# Mutating a minibinder against L-rhamnose mutarotase

The target was a bacterial L-rhamnose mutarotase.

Target sequence: MVRIAWMMKLKPGNEAIYKQKHDEIWPEMLAAMRRDGVRTFSIYRNGLDLFAYMERDSAPDPATSISDLTWRWWEMMAPYMETNSDFSPVQRPVEEMFNFENR

Starting binder sequence: RRLTIDDARRMLAEVRREGPTLEGYRRVLIANYYVRMNAVTPGDVEETERLAAEVRAEYEALKASQ

The predicted pose of the binder on its target:
């Protein structure tokens, strides 16, 4: 089990559309996450700050970590959030300070 | 084998030479992303950002022309 967390940032005024796009997430993205061993992926918002948390079955394969599908998702989402020039979200890592698993 | 900024630049040159396509530019951006993920210094990160901006500009121009 691998646990990963990071922070991202919305551009002002895009809180609702960001939620809407994820509520309407492409079925192919869900399928890709299942295939890649993603067990849980949650994104929380406070103001313009986004906090992402993911659990995976195993460490991701760096050679296949970003697909054309993911990149197209990033391109579509780029107007709503802070991104690098390659459309990837600006990500700030966060350190795990505590974990409890009851199951 | 770890990709380098020079690898990404060679890929861009090939895309330009072979008749650029949107898919070709996307492959360069993806490769450049992997280079940035492995960057050690701020200078290396800045170099990948400059390449990304260059490729993105060509990508968007091509997309607008289609």

All structures and binding outcomes here are predictions, with no experimental measurements behind them.

## Arg56 to Asn

Mutating Arg56 to Asn, in the binder's third helix, was predicted to be strongly deleterious. The arginine had hydrogen-bonded to the backbone of target Ser85 and lain against that residue and target Phe87. Asparagine is also polar but probably too short to do the same, and the variant could not be placed reliably on the target.

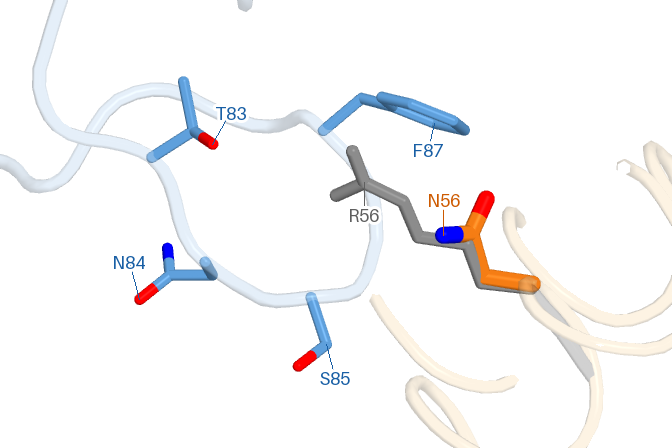
Arg56 to Asn, overlaid on the earlier pose, with the old side chain in gray, the new one in orange and target Thr83, Asn84, Ser85 and Phe87 in blue. In every panel, a dashed line is a polar contact in that particular model; only those that persist from model to model count as bonds in the text.

## Arg26 to Lys and Arg56 to Tyr

The variant combining Arg26 to Lys with Arg56 to Tyr ranked far worse than the starting design. In the binder's second helix, Lys26 preserved the salt bridge to target Asp68 and the contact with target Trp71. Tyr56 rested against target Trp71, Ser85 and Asp86, but the backbone hydrogen bond was gone and the binder shifted. Position 56 seemed the likelier cause, although neither mutation was tested alone.

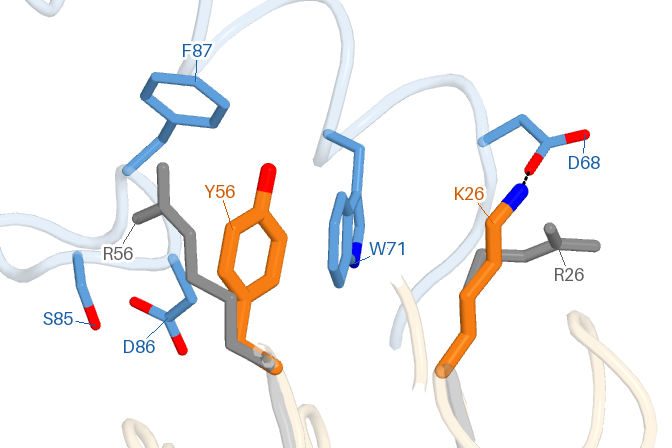
Arg26 to Lys and Arg56 to Tyr near target Asp68, Trp71, Ser85, Asp86 and Phe87, with the old binder overlaid on the new pose.

## Tyr33 to Arg

With Tyr33 to Arg, in the second helix, the modelled interaction got weaker. The tyrosine had nestled against target Ile66, Trp74 and Ser88. Arginine still touched Ile66 and Trp74, and formed a salt bridge to target Asp86 and a hydrogen bond to Ser88, but binder Tyr34 and Glu49 lost hydrogen bonds to the target backbone. The new polar contacts apparently could not replace the fit of an aromatic ring.

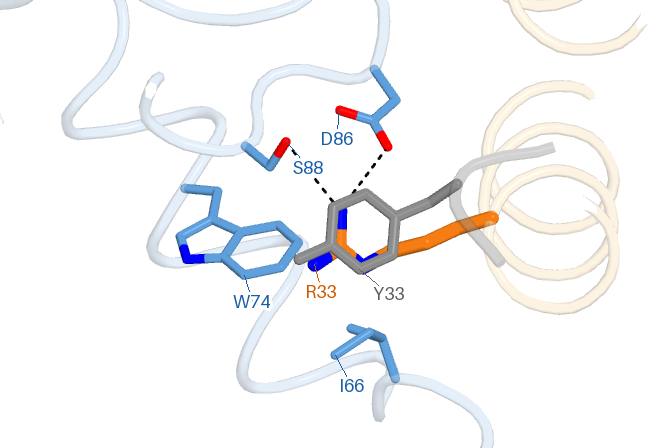
Tyr33 to Arg beside target Ile66, Trp74, Asp86 and Ser88.

## Arg56 to Gln

Arg56 to Gln was predicted to be very harmful, and no dependable binding arrangement emerged. Glutamine reaches further than asparagine, yet it is shorter than arginine and uncharged. This suggested that the site around target Ser85 and Phe87 needed more than a hydrogen-bond donor.

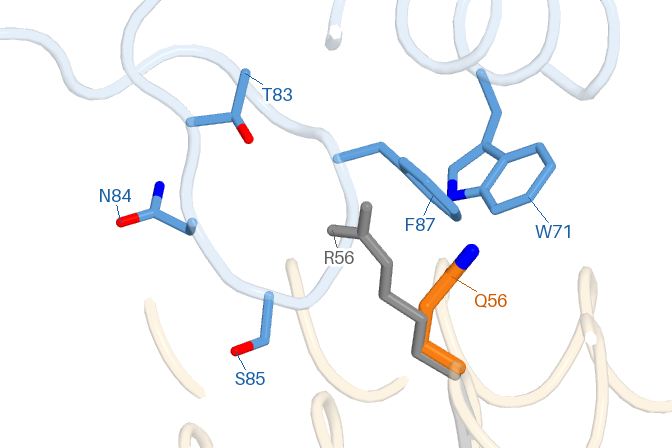
Arg56 to Gln, overlaid on the earlier pose, with target Trp71, Thr83, Asn84, Ser85 and Phe87.

## Lys63 to His

Changing Lys63 to His, late in the third helix, was predicted to be neutral. The lysine's salt bridge to target Glu75 disappeared, and histidine found no lasting partner. That ion pair may have contributed little, as is common when water competes for the charges. The starting design remained the best design so far.

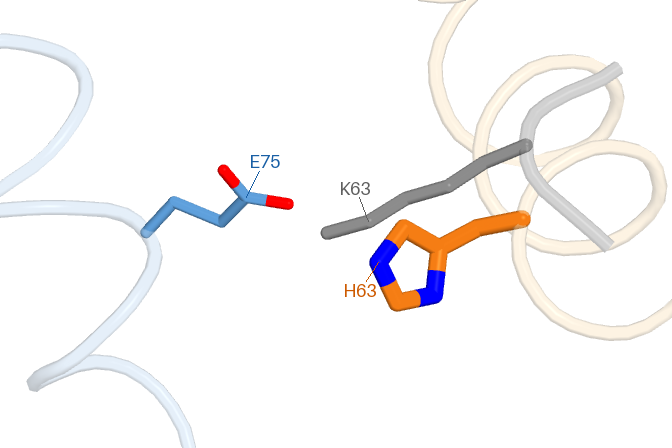
Lys63 to His with target Glu75.

## Tyr33 to Asn and Arg56 to Gln

Together, Tyr33 to Asn and Arg56 to Gln ranked far worse. The binder's placement was too uncertain for new contacts to be read. Asparagine removed the ring that had met target Ile66 and Trp74, but Arg56 to Gln had been very harmful alone, so the cost at position 33 could not be separated.

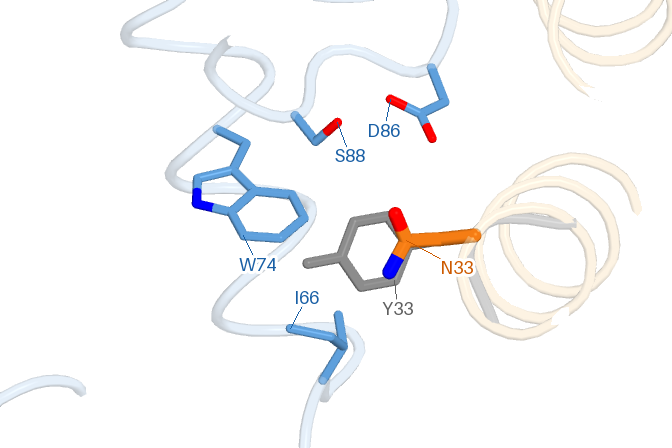
Tyr33 to Asn, overlaid on the earlier pose, with target Ile66, Trp74, Asp86 and Ser88.

## Met37 to Arg

Met37 to Arg, in the second helix, made the modelled interaction much stronger. Methionine had made no persistent contact, whereas arginine hydrogen-bonded to the backbone of target Pro62 and Thr64. Loops often leave carbonyl oxygens exposed, and arginine's long reach and multiple donors probably suited this one.

Nearby contacts also rearranged: binder Ile30 gained a backbone hydrogen bond to target Ser65 and binder Arg36 bonded to target Asn84, while binder Tyr34 gave up its bonds to the target backbone. This variant became the best design so far.

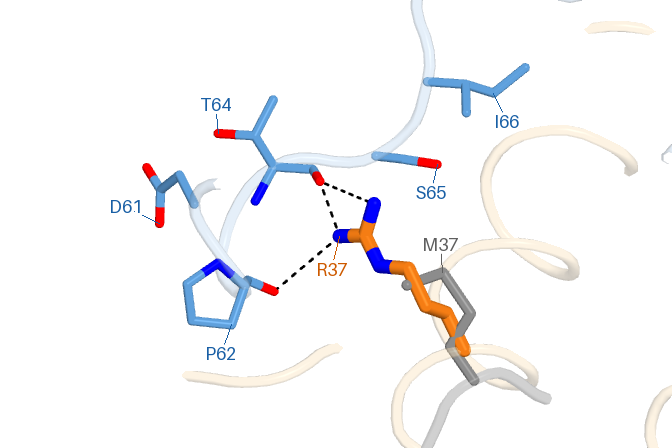
Met37 to Arg with target Asp61, Pro62, Thr64, Ser65 and Ile66.

## Tyr33 to Arg, alongside Arg37

On the design carrying Arg37, Tyr33 to Arg was predicted to be strongly deleterious. Arg33 again paired with target Asp86 and Ser88 and touched target Trp74, but this time the contact with target Ile66 was lost. Binder Ile30 also lost its hydrogen bond to target Ser65. In both backgrounds, a salt bridge appeared to be a poor trade for the tyrosine's packing.

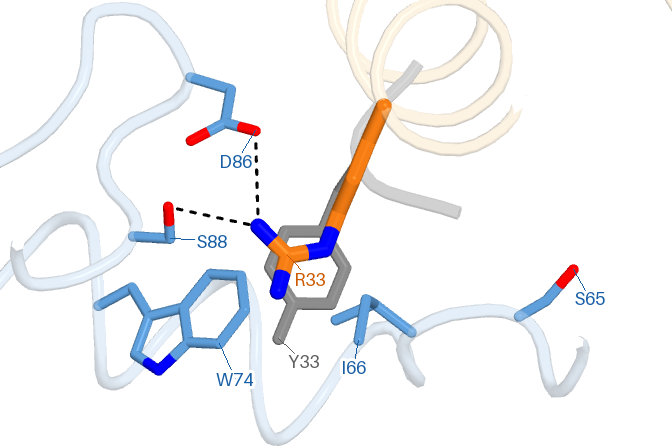
Tyr33 to Arg with target Ser65, Ile66, Trp74, Asp86 and Ser88.

## Arg37 to Gln

The Arg37 to Gln variant ranked worse than the best design so far. The hydrogen bonds to the backbone of target Pro62 and Thr64 vanished, and glutamine formed nothing stable in their place. Its shorter, neutral side chain plausibly could not hold the loop.

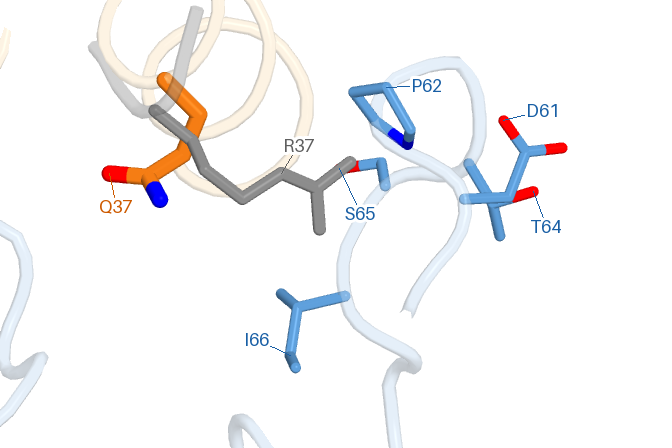
Arg37 to Gln near target Asp61, Pro62, Thr64, Ser65 and Ile66.

## Arg56 to Met

The modelled interaction got much weaker with Arg56 to Met, and the complex had no trustworthy pose. Arginine had been bonding to the backbone of target Asn84 and Ser85 while leaning on target Phe87. Methionine can mimic arginine's nonpolar stem but not its charged tip. Taken with the asparagine and glutamine results, this implied that reach and a charged donor group were needed together.

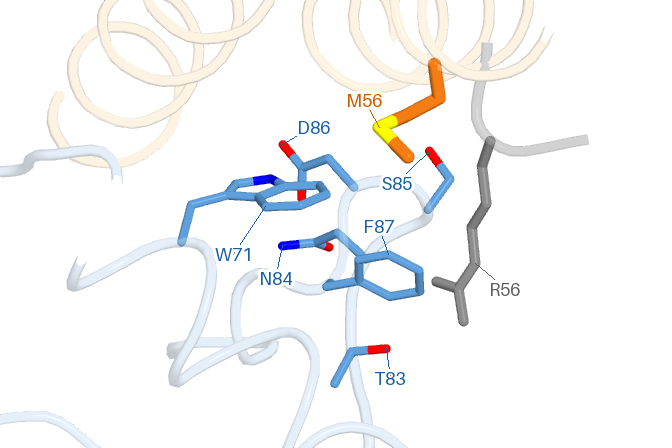
Arg56 to Met with target Trp71 and the stretch from Thr83 to Phe87.

## Arg36 to Leu

Arg36 to Leu, in the second helix, was predicted to be very harmful. Arginine's hydrogen bond to target Asn84 was lost, and leucine only grazed target Asp86. Binder Ile30 and Arg37 also lost hydrogen bonds, to target Ser65 and Thr64 respectively. A short, greasy side chain was probably a poor match for this polar, acidic patch.

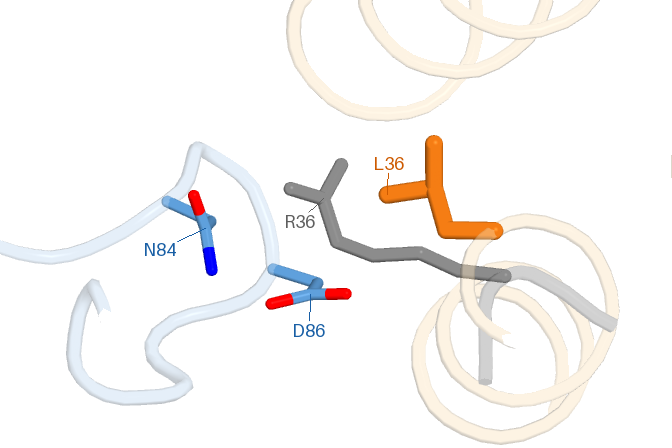
Arg36 to Leu beside target Asn84 and Asp86.

## Arg36 to Ile and Glu60 to Ile

Pairing Arg36 to Ile with Glu60 to Ile gave a variant that ranked far worse. Like leucine, Ile36 could not bond to target Asn84 and scarcely reached target Asp86. In the third helix, Glu60 had brushed target Phe87, while Ile60 had no consistent contact. The resemblance to Arg36 to Leu pointed toward position 36, without proving it responsible.

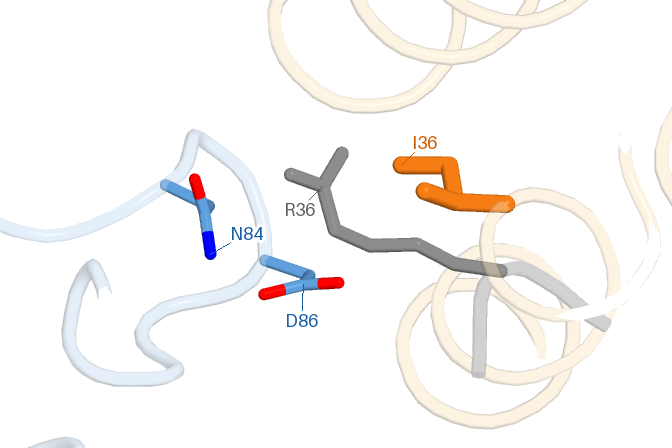
Arg36 to Ile beside target Asn84 and Asp86.

## Tyr33 to Glu

The prediction for Tyr33 to Glu was deleterious. Glutamate abandoned the ring's contacts with target Ile66, Trp74 and Ser88 and lay against target Asn84 and Asp86, bringing negative charges together. The binder shifted, and its Leu29 came away from target Trp71 and Phe87. Both repulsion and lost packing may have contributed.

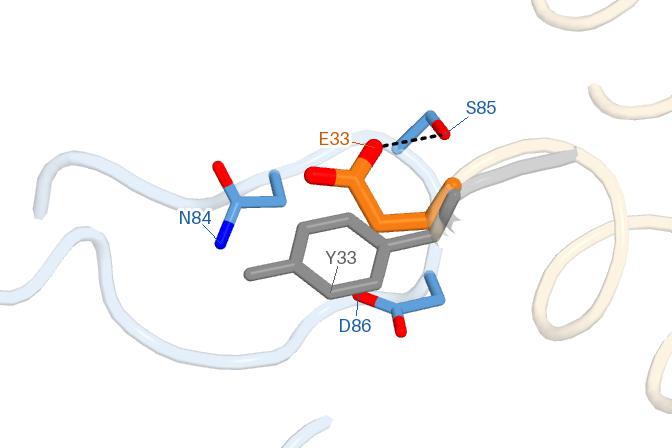
Tyr33 to Glu near target Asn84, Ser85 and Asp86, with the old binder overlaid on the new pose.

## Arg36 to His and Tyr59 to His

When Arg36 to His and Tyr59 to His were combined, the modelled interaction got far weaker and no reliable placement was found. Arg36 had bonded to target Asn84. Tyr59, in the third helix, had fitted against target Trp71, Glu75 and Phe87 and hydrogen-bonded to Glu75. Histidine is shorter than either original residue, so either mutation, or both, could have been responsible.

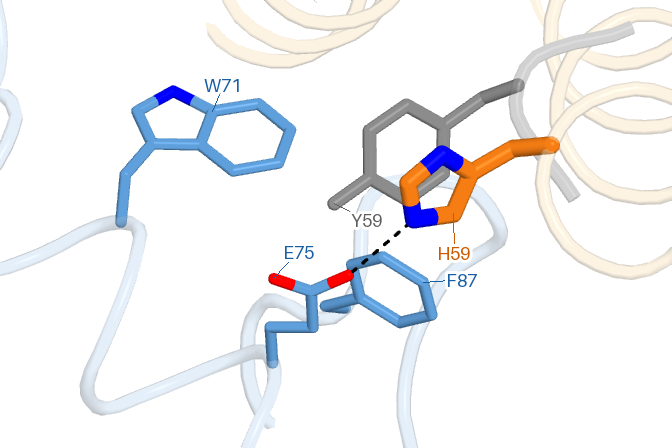
Tyr59 to His with target Trp71, Glu75 and Phe87.

## Leu29 to Phe and Glu60 to Leu

Leu29 to Phe together with Glu60 to Leu was predicted to be beneficial. In the second helix, Phe29 kept leucine's target partners, Trp71, Asp86 and Phe87, while offering a broader, aromatic surface. Leu60 settled against Phe87, which glutamate had only skimmed.

Fuller nonpolar coverage of the target's rings was a plausible explanation, though neither mutation could be credited alone. The gain came even though binder Arg36 lost its bond to target Asn84 and binder Arg26 approached the like-charged target Arg72. Both mutations joined Arg37 in the best design so far.

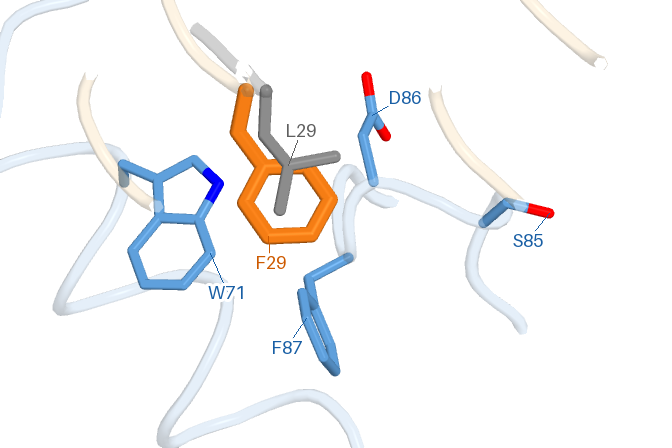
Leu29 to Phe with target Trp71, Ser85, Asp86 and Phe87.

## Arg37 to Asn

Arg37 to Asn ranked about the same as the best design so far. In this background arginine had bonded to the backbone of target Thr64 but not Pro62, and asparagine made no lasting contact. Arginine may have mattered less here, but the contacts did not fully explain why this mutation was harmless when glutamine had been harmful. Arg37 was retained.

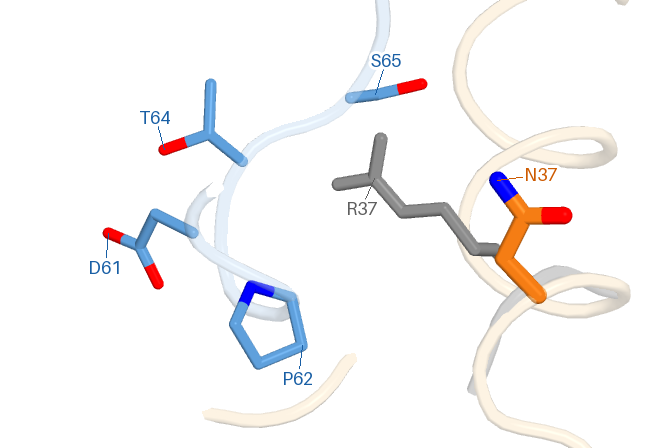
Arg37 to Asn near target Asp61, Pro62, Thr64 and Ser65.

## Asn32 to Leu

With Asn32 to Leu, in the second helix, the modelled interaction got stronger. Asparagine had no regular target partner and leucine only just reached target Asp86, so direct contact explained little. Elsewhere, binder Arg36 regained its hydrogen bond to target Asn84 and binder Glu49 bonded to the backbone of target Ser85, while binder Leu60 left target Phe87. Leucine favors helices more than asparagine does and may have steadied its neighbors. The mutation was kept.

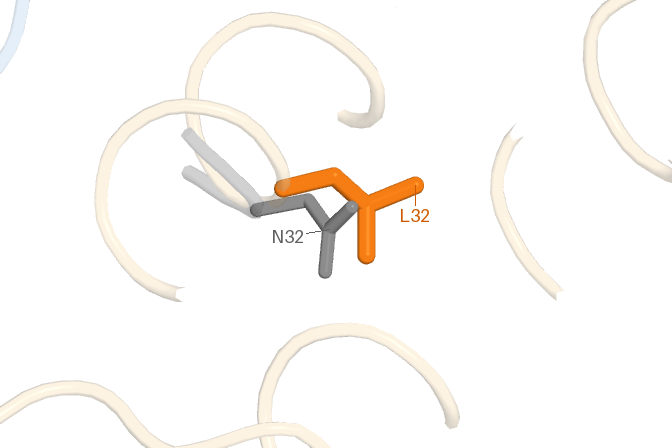
Asn32 to Leu, with no target residue close enough to be drawn.

## The resulting design

The best design overall carried Leu29 to Phe, Asn32 to Leu, Met37 to Arg and Glu60 to Leu. In the predictions it ranked far better than the start, and its interface was modelled with confidence.

Final binder sequence: RRLTIDDARRMLAEVRREGPTLEGYRRVFIALYYVRRNAVTPGDVEETERLAAEVRAEYLALKASQ

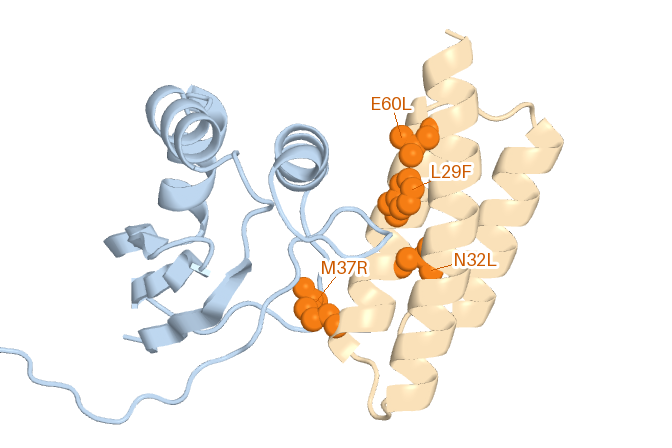
The whole final complex, with the target in pale blue, the binder in pale orange and the side chains that differ from the start as orange spheres.

## What the predictions favor for this target

The predictions favored arginines reaching from the binder's helices to the target's loops. Binder Arg56 was the clearest case, bonding to target Thr83 and the backbone of Asn84 and Ser85, and every variant without it ranked far worse. So did every variant without binder Arg36, beside target Asn84 and Asp86, although only leucine was tested there alone. Binder Arg37 engaged the backbone of target Pro62 and Thr64 and brought a large gain, though asparagine was later tolerated.

They also favored aromatic side chains against the target's nonpolar surface. Binder Tyr33 covered target Ile66 and Trp74, while binder Phe29 and Tyr59 met target Trp71 and Phe87. The evidence was firmest for Tyr33, since positions 29 and 59 changed only in paired mutations. Phe29 helped in combination with Leu60, and leucine at binder position 32 helped too, probably indirectly. Binder Arg26 and Lys63 supplied salt bridges to target Asp68 and Glu75, of which the latter appeared dispensable.

The changes to avoid were shorter or uncharged replacements at binder positions 36 and 56, glutamine or the original methionine at position 37, and either charge in place of the ring at position 33, even where it created a salt bridge.